Designing a nanobody against a mycobacterial DUF732 domain-containing protein

The target, a DUF732 domain-containing protein from Mycobacterium: MFHFVTTIKGAAIALAVSGIAATALGNTASAHADESTYLSLVHSRDIAAPDPTLISLGYQVCADARAHTPKDNTVQTIDQQAQISDPIEAMFVYNAALINLCPGVQPGP

The starting binder, a 123-residue nanobody: QVQLVESGGGLVQAGGSLRLSCAASGRPLSKYDVAWFRQAPGKEREFVAAVDTDGSTDYADSVKGRFTISRDNAKNTVFLQMNSLKPEDTAVYYCAAGLPGFNTRIIKLYDYWGQGTQVTVSS

This is the structural model for those sequences.
């Protein structure tokens, strides 16, 4: 059990093992999340939140957008949870997440 | 935060010219990428032209050489000079503003929109 938890860092990688996954590419071949580009963009801004918080909020954008949550509501969540004083910076985080973490997803209304 | 109002639309004969204006209030347009999009009847809204915060411009192929986008930050206004107009240019023209740092053609990243102004080009 614990020993497999250690290889669980690699067990998720077992996804890469199967050439069979290649035959199902059409179902999983949507745009891939690019966390490093997302973080690089957000780091170019004056935003002090730690990377784990920014990543969590970025995927919240994707989930909220898929659920048709209004963009302004998700921006407000980012503003509060990343402790951003300027709502423009929270909007920047939203846009950066949408393009880099879920590029096929439309923004919330 | 940013409110945009387009003006300058109207009816014009083919070969004529119009100048559209996009006046902003709330925040300085100098902080935003600004683009014009248009929507013809029965079509999706399409990119026309953009100017970024550095003054760099981009144009759809269908308007390149005929349309000129310009920004006057002192007047908080962006202009679209439209020359050699064709009936195919008939559309509602929308001004949009978005945060810089992204591709200026990506419509979904423009957060602020005007109401649109009708341009009709008669043959």
């Amino acid at each position: 059990m614990f020993h497999f938890v250690t290889t669980i860092k690699g067990a998720a990688i077992a996804l890469a093992v199967s050439g069979i996954a290649a035959t199902a590419l059409g179902n999983t071949a949507s745009a891939h999340a690019d966390e490093s580009t997302y973080l690089s963009l957000v780091h170019s801004r004056d935003i002090a939140a730690p990377d784990p918080t920014l990543i969590s909020l970025g995927y919240q954008v994707c989930a909220d957008a898929r659920a048709h949550t209004p963009k302004d509501n998700t921006v407000q969540t980012i503003d509060q949870q990343a402790q951003i004083s300027d709502p423009i910076e929270a909007m920047f985080v939203y846009n950066a997440a949408l393009i880099n973490l879920c590029p096929g997803v439309q923004p919330g209304p | 935060q940013v409110q945009l109002v387009e003006s300058g639309g109207g009816l014009v004969q083919a070969g004529g010219s119009l100048r559209l204006s996009c006046a902003a209030s709330g925040r300085p347009l100098s902080k935003y990428d600004v683009a014009w999009f248009r929507q013809a009847p029965g079509k999706e809204r399409e990119f026309v032209a953009a100017v970024d915060t550095d003054g760099s411009t981009d144009y759809a192929d269908s308007v390149k050489g005929r349309f000129t986008i310009s920004r006057d930050n002192a007047k908080n206004t962006v202009f679209l000079q439209m020359n050699s107009l064709k009936p195919e240019d008939t559309a509602v023209y929308y001004c949009a503003a978005g945060l810089p740092g992204f591709n200026t053609r990506i419509i979904k990243l423009y957060d602020y929109w005007g109401q649109g102004t009708q341009v009709t080009v008669s043959s």

The site is a largely helical surface where the target's Ile88, Met91, Phe92, Asn95, Ala96, Leu98 and Ile99 meet the nanobody's CDR3 loop. Two salt bridges flank it at the start, from binder Arg27 to target Asp86 and from binder Asp111 to target Lys71. Residues are numbered sequentially along each chain, not by an antibody scheme.

All structures and binding effects here are computed, not measured. Each step makes one or more swaps in the working design, the best nanobody so far, and is compared with it.

What does Tyr112Trp do in CDR3?

Predicted binding is improved, and Trp112 enters the working design. The tyrosine rests against target Met91 alone, whereas the tryptophan, in a shifted pose, reaches both Met91 and Ile88. Its broader ring probably covers more of this nonpolar patch.

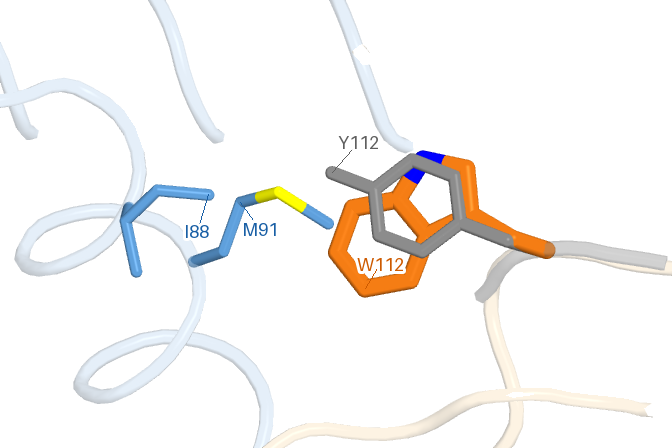
Tyr112Trp beside target Ile88 and Met91, with the old side chain in gray, the new one in orange and target residues in blue. In every panel, a dashed line is a polar contact in that particular model; some don't hold up in repeat predictions, and the text doesn't count them.

How does Gly98Phe, also in CDR3, fare?

It scores far below the working design and is dropped. The glycine has no steady contact with the target, and with phenylalanine there the nanobody has no reliable modelled position. The loop in this form may not accommodate a large ring, but there are no contacts to confirm that.

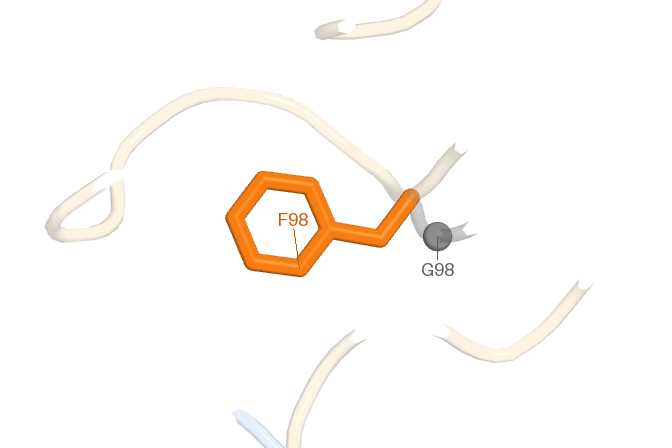
Gly98Phe, with no target residue near enough to be drawn.

What if Gly98Phe is paired with Lys31Glu in CDR1?

The pair is computed to be strongly unfavorable, and neither swap is kept. Neither original residue touches the target steadily, and again no dependable pose emerges. Reversing the charge at 31 does not rescue the phenylalanine, and its own effect cannot be separated out.

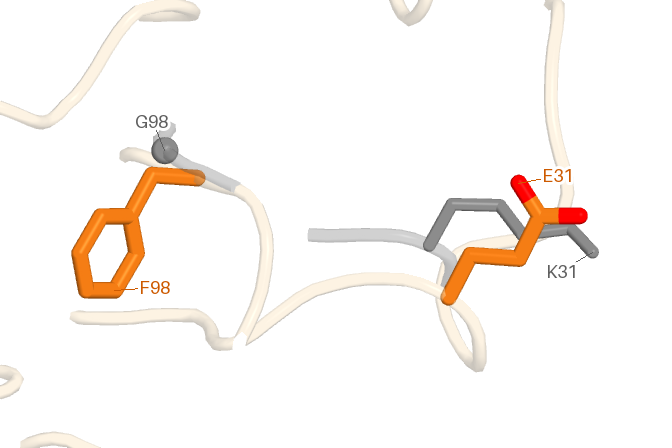
Lys31Glu and Gly98Phe, with no target residue within drawing range.

What comes of Tyr32Phe in CDR1?

Predicted binding is reduced, so the tyrosine stays. It only grazes target Ile88, and phenylalanine, the same ring without the hydroxyl, makes no steady contact at all. Binder Asp111 gains a hydrogen bond to target Asn95, yet the design still falls behind. The hydroxyl may help position CDR1, though such small contact changes explain little.

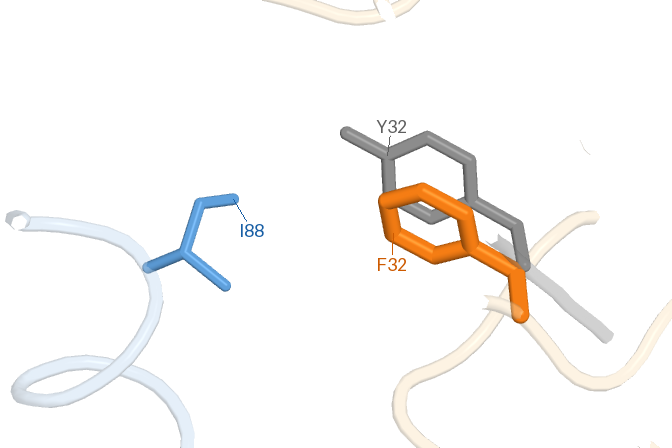
Tyr32Phe next to target Ile88.

How does the CDR3 swap Lys108Trp compare?

It scores above the working design and is carried forward with Trp112. The lysine lies against target Leu98 and Pro107 and hydrogen-bonds to the backbone of target Pro103 and Val105. Tryptophan gives up those bonds, keeps both packing partners and adds target Asn95 and Ile99. The pose shifts, and binder Leu109 leaves Ile99. A broad, rigid ring seems to suit this mostly nonpolar spot better than a flexible, charged chain.

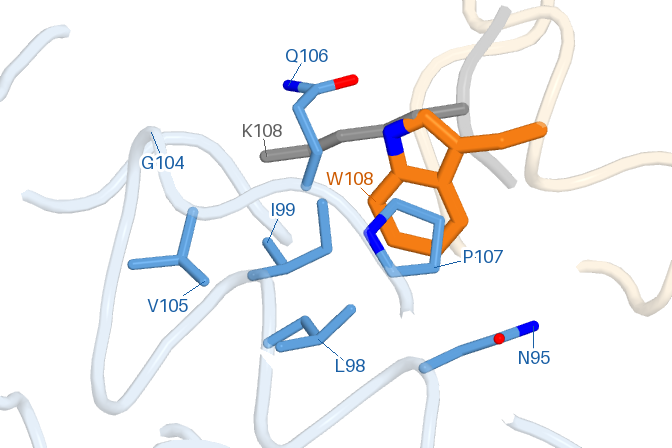
Lys108Trp with target Asn95, Leu98, Ile99 and the stretch from Gly104 to Pro107.

What does Gly98Phe do with Trp108 in place?

Predicted binding is essentially unchanged, and the working design keeps its glycine. This time there is a pose, somewhat shifted, in which the ring fills previously untouched space against target Ile88, Met91, Phe92 and Asn95. Binder Leu99 gains target Arg45, and binder Leu109 forms a backbone hydrogen bond with Asn95.

However, binder Arg27 loses Ile88, and binder Leu99 and Trp112 both lose Met91. The ring appears to take over surface its neighbors already covered, so gains and losses may cancel.

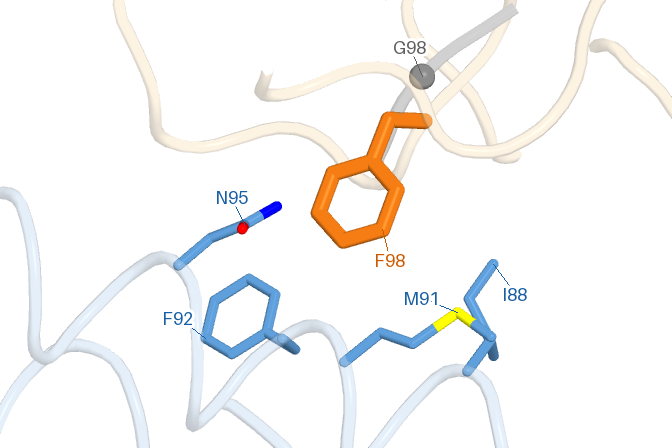
Gly98Phe among target Ile88, Met91, Phe92 and Asn95.

What happens with Trp112Tyr, which restores the starting residue?

The swap is computed to be unfavorable, and Trp112 remains. Tyrosine holds target Ile88 but not Met91, which binder Leu99 also loses. Binder Tyr32, Leu99 and Leu109 pick up target Ile88, Arg45 and Ile99 respectively, without making up the difference. The larger ring is thus preferred in both settings, plausibly for its wider nonpolar face.

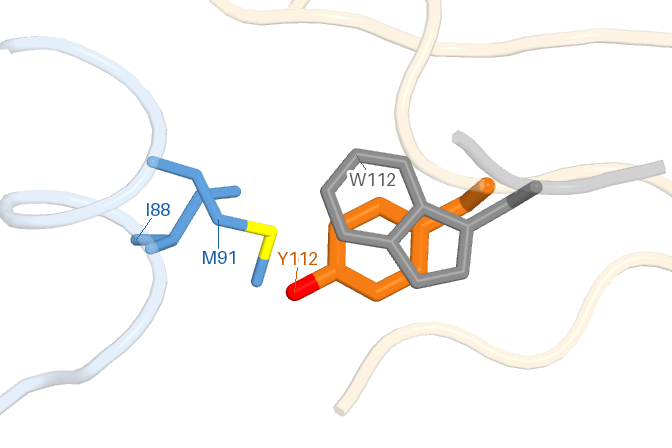
Trp112Tyr beside target Ile88 and Met91.

How do Arg27Lys in CDR1 and Phe102Asn in CDR3 fare together?

They score far below the working design and are discarded. Beforehand, the arginine pairs with target Asp86 and leans on Ile88, while the phenylalanine sits against target Phe92, Asn95, Ala96 and Ile99. Afterward the complex cannot be modelled with confidence. Lysine keeps the charge, so putting a small polar amide in a mostly greasy pocket looks the more disruptive change, but neither swap is tested alone.

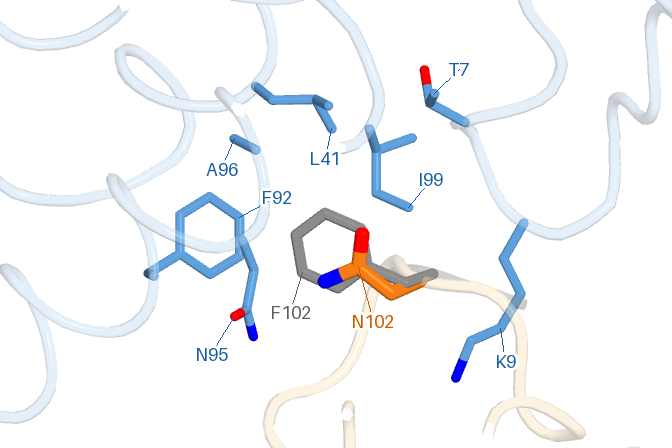
Phe102Asn, with the variant laid onto the earlier design's pose, amid target residues including Leu41, Phe92, Asn95, Ala96 and Ile99.

What about Pro100Ala with Asp111Asn, both in CDR3?

Predicted binding is greatly reduced, and both are left out. The proline brushes target Lys9, Arg45 and Phe92, the alanine only Phe92. Neutral Asn111 stays against target Met91 but lacks the aspartate's salt bridge to Lys71. Binder Arg27 also loses its bridge to target Asp86, and binder Phe102 loses target Ile99. A looser loop, the missing charge or both could be responsible.

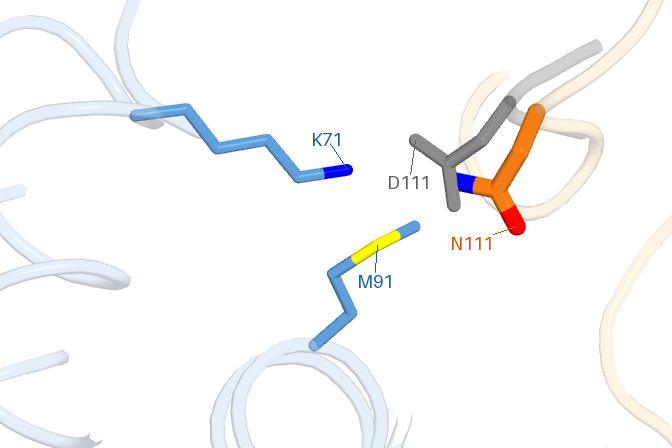
Asp111Asn near target Lys71 and Met91.

What is the result of combining Gly98Phe with Leu109Ile in CDR3?

The combination is computed to be favorable, and both swaps join the working design. Binder Phe98 settles against target Ile88, Met91 and Phe92. Ile109 keeps the leucine's contact with target Asn95 and adds a backbone hydrogen bond to it, while binder Leu99 gains target Arg45. The gain comes even though binder Arg27 loses Ile88, Leu99 loses Met91 and Asp111 loses its bridge to target Lys71.

Gly98Phe alone was neutral in this background, so isoleucine tips the balance when the ring is present. The hydrogen bond is an unlikely explanation, since it also formed with Leu109 beside Phe98. Isoleucine's branching close to the backbone may instead help the loop seat the ring.

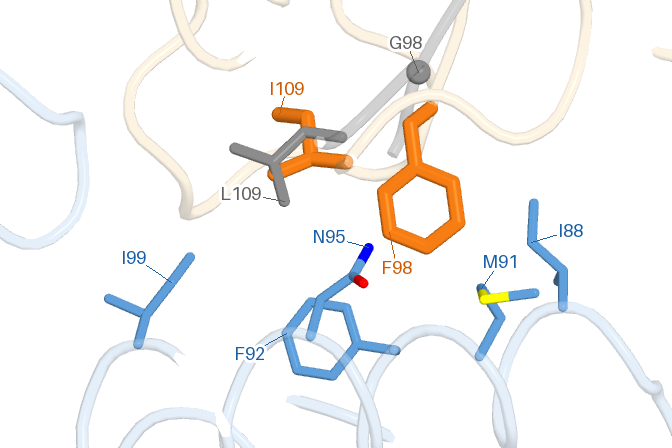
Gly98Phe and Leu109Ile with target Ile88, Met91, Phe92, Asn95 and Ile99.

Does Asp54Gln in CDR2 make a difference?

It scores about level with the working design, which keeps Asp54. Neither side chain touches the target steadily, which probably explains why removing the charge matters so little.

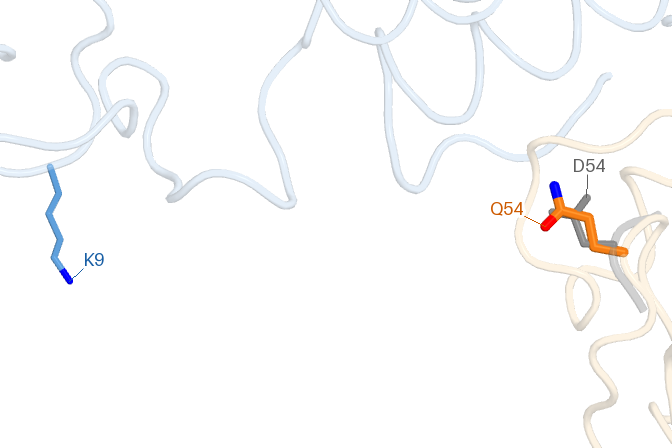
Asp54Gln with target Lys9.

How does Pro100Leu turn out?

This CDR3 swap scores far below the working design and is not adopted. The proline only skims target Phe92, yet with leucine no trustworthy pose is found. Proline restricts the backbone, so its value may lie in shaping the loop between binder Leu99 and Phe102.

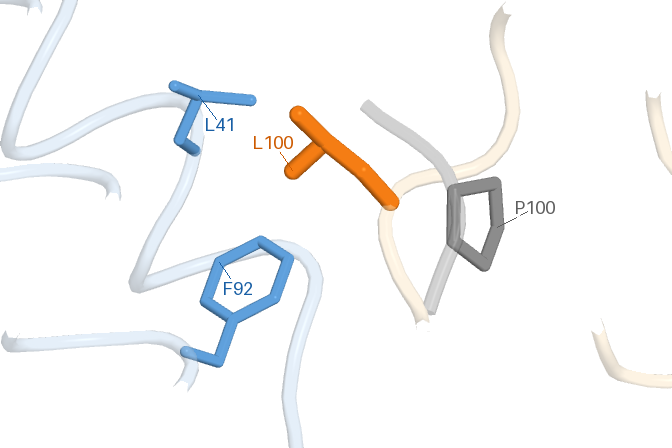
Pro100Leu, with the variant laid onto the earlier design's pose, near target Leu41 and Phe92.

What does Phe98Leu do?

Predicted binding is reduced, and Phe98 is retained. Where the ring meets target Ile88, Met91 and Phe92, leucine makes no steady contact. The pose shifts and binder Trp108 loses target Asn95. Binder Arg27 recovers Ile88, Ile109 reaches target Ile99 and Asp111 regains its bridge to target Lys71, but these do not compensate. Being nonpolar is apparently not enough here without the ring's reach and flat shape.

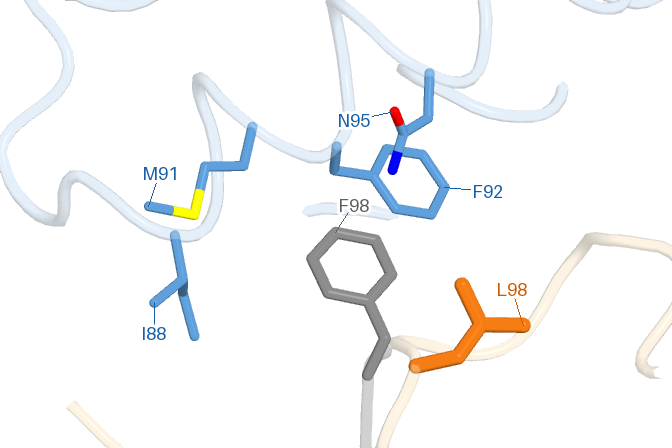
Phe98Leu with target Ile88, Met91, Phe92 and Asn95.

And how does Pro100Val compare?

It is computed to be unfavorable, so the proline stays. Valine grazes target Phe92 just as proline does, but binder Ile109 no longer packs against target Asn95. A change so far along CDR3 fits the idea that proline sets the loop's shape, as does the poorer showing of the leucine and alanine variants, though alanine came with another swap.

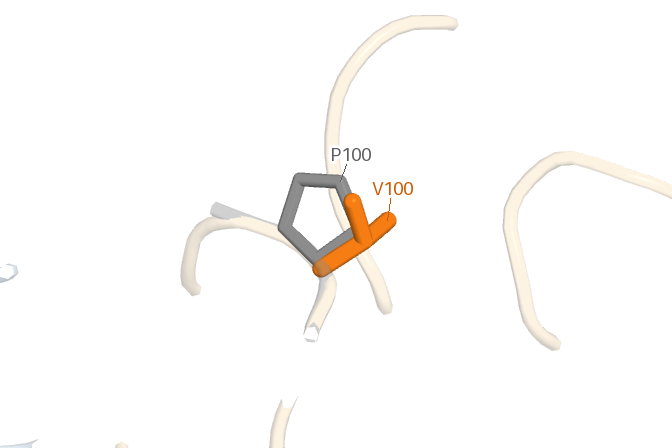
Pro100Val, with no target residue close enough to appear.

What follows from Leu99Ala together with Phe102Leu in CDR3?

The pair scores below the working design and is set aside. Binder Leu99 spans target Arg45, Ile88 and Phe92, whereas alanine reaches only Phe92. Leu102 keeps target Phe92, Ala96 and Ile99 but loses Asn95. The pose shifts, and binder Ile106 gains Ile99. Both smaller side chains cover less surface, a likely cause of the decline, but their shares are unknown.

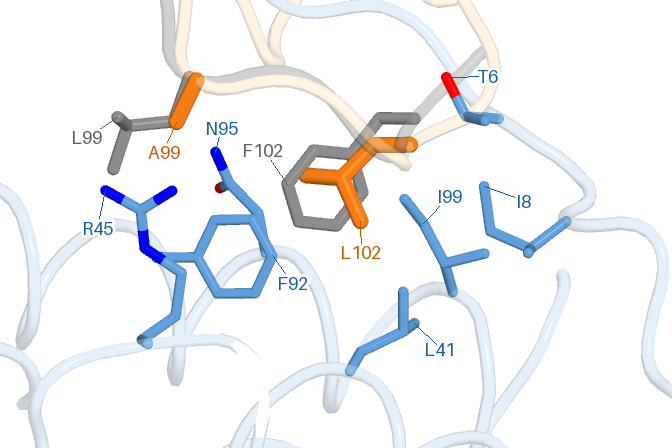
Phe102Leu and Leu99Ala among target residues including Leu41, Arg45, Phe92, Asn95 and Ile99.

How do Phe98Asn and Ile109His perform as a pair?

Predicted binding is sharply reduced, and the working design stands. Binder Asn98 merely brushes target Asn95, abandoning the ring's hold on Ile88, Met91 and Phe92. His109 trades the packing and hydrogen bond with Asn95 for contact with target Ile99, and binder Trp108 also loses Asn95 as the pose shifts.

Binder Arg27 returns to Ile88, and Asp111 bonds with target Lys71 and Asn95. These gains seem a poor substitute for the central nonpolar packing, although the loss cannot be assigned to either swap.

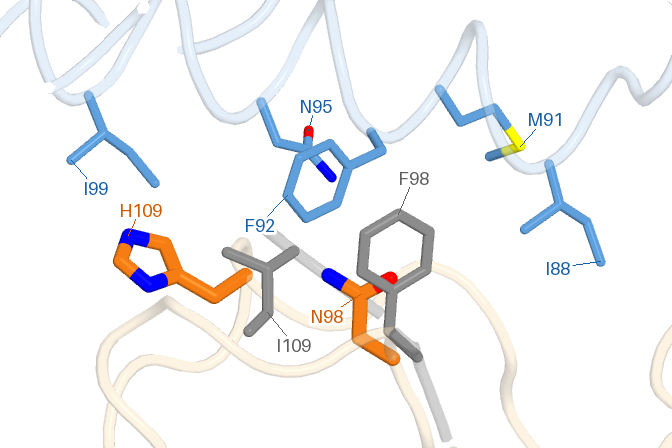
Phe98Asn and Ile109His with target Ile88, Met91, Phe92, Asn95 and Ile99.

What is the effect of Phe102Tyr?

It is computed to be strongly unfavorable, and Phe102 stays. Tyrosine keeps the contacts with target Phe92, Asn95, Ala96 and Ile99 and adds hydrogen bonds to the backbone of Phe92 and Ala96. Binder Asp111 regains its bridge to target Lys71, while binder Ile109 loses its packing on Asn95. These contacts do not explain so large a drop. Possibly the hydroxyl crowds the pocket, or costs more to strip of water than its bonds repay.

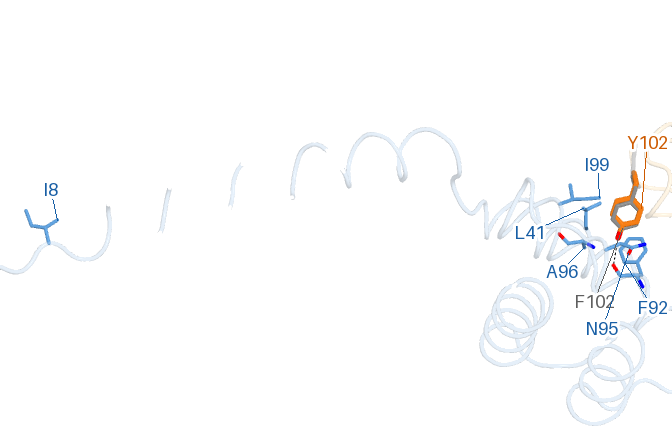
Phe102Tyr amid target Ile8, Leu41, Phe92, Asn95, Ala96 and Ile99.

Where does Asp52Glu in CDR2 leave the design?

Predicted binding is about the same, and Asp52 is kept. The aspartate forms a salt bridge with target Lys9, whereas the longer glutamate has no steady contact. That bridge seems to add little, perhaps because water competes for both charges.

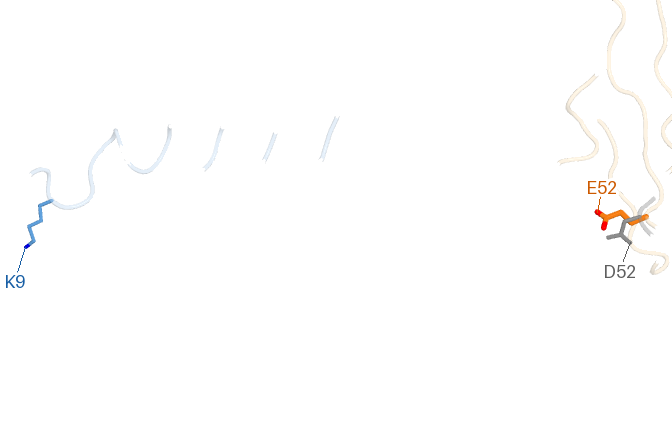
Asp52Glu with target Lys9.

Which design comes out best overall?

The best carries Gly98Phe, Lys108Trp, Leu109Ile and Tyr112Trp, all in CDR3. It scores far above the starting nanobody, and its interface is modelled with confidence.

Its sequence is: QVQLVESGGGLVQAGGSLRLSCAASGRPLSKYDVAWFRQAPGKEREFVAAVDTDGSTDYADSVKGRFTISRDNAKNTVFLQMNSLKPEDTAVYYCAAFLPGFNTRIIWIYDWWGQGTQVTVSS

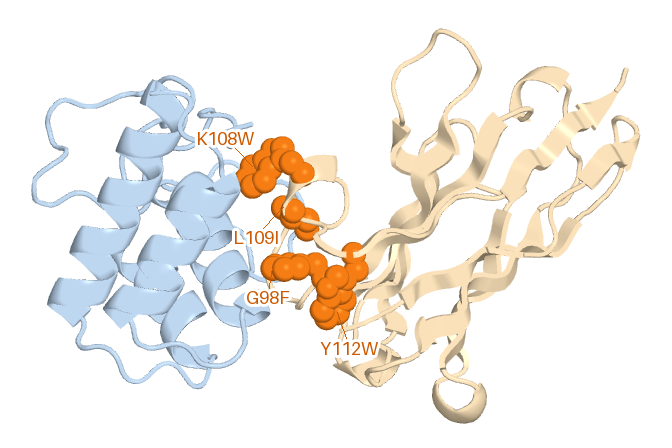
The whole final complex, with the target in pale blue, the binder in pale orange and the side chains that differ from the start as orange spheres.

What does this target want from a binder?

The predictions favor large nonpolar CDR3 side chains spread along the target's helical face. Binder Phe98 covers target Ile88, Met91 and Phe92, helped by binder Leu99 and by Trp112 against Ile88. Binder Phe102 fills the pocket by target Phe92, Asn95, Ala96 and Ile99, and Trp108 covers target Asn95, Leu98, Ile99 and Pro107. The ring at 98 depends on its neighbors, paying off only once Trp108 and Ile109 are present. Binder Pro100 and Tyr32 are worth keeping despite their modest contacts.

The predictions disfavor smaller or more polar replacements for the CDR3 rings, even a single added hydroxyl at 102, and any of the tested substitutes for Pro100. Salt bridges appear secondary: the one to target Lys9 can go at little computed cost, and the best design lacks the one to Lys71, though it keeps the bridge from binder Arg27 to target Asp86. Extra polar contacts are not expected to make up for poorer nonpolar packing.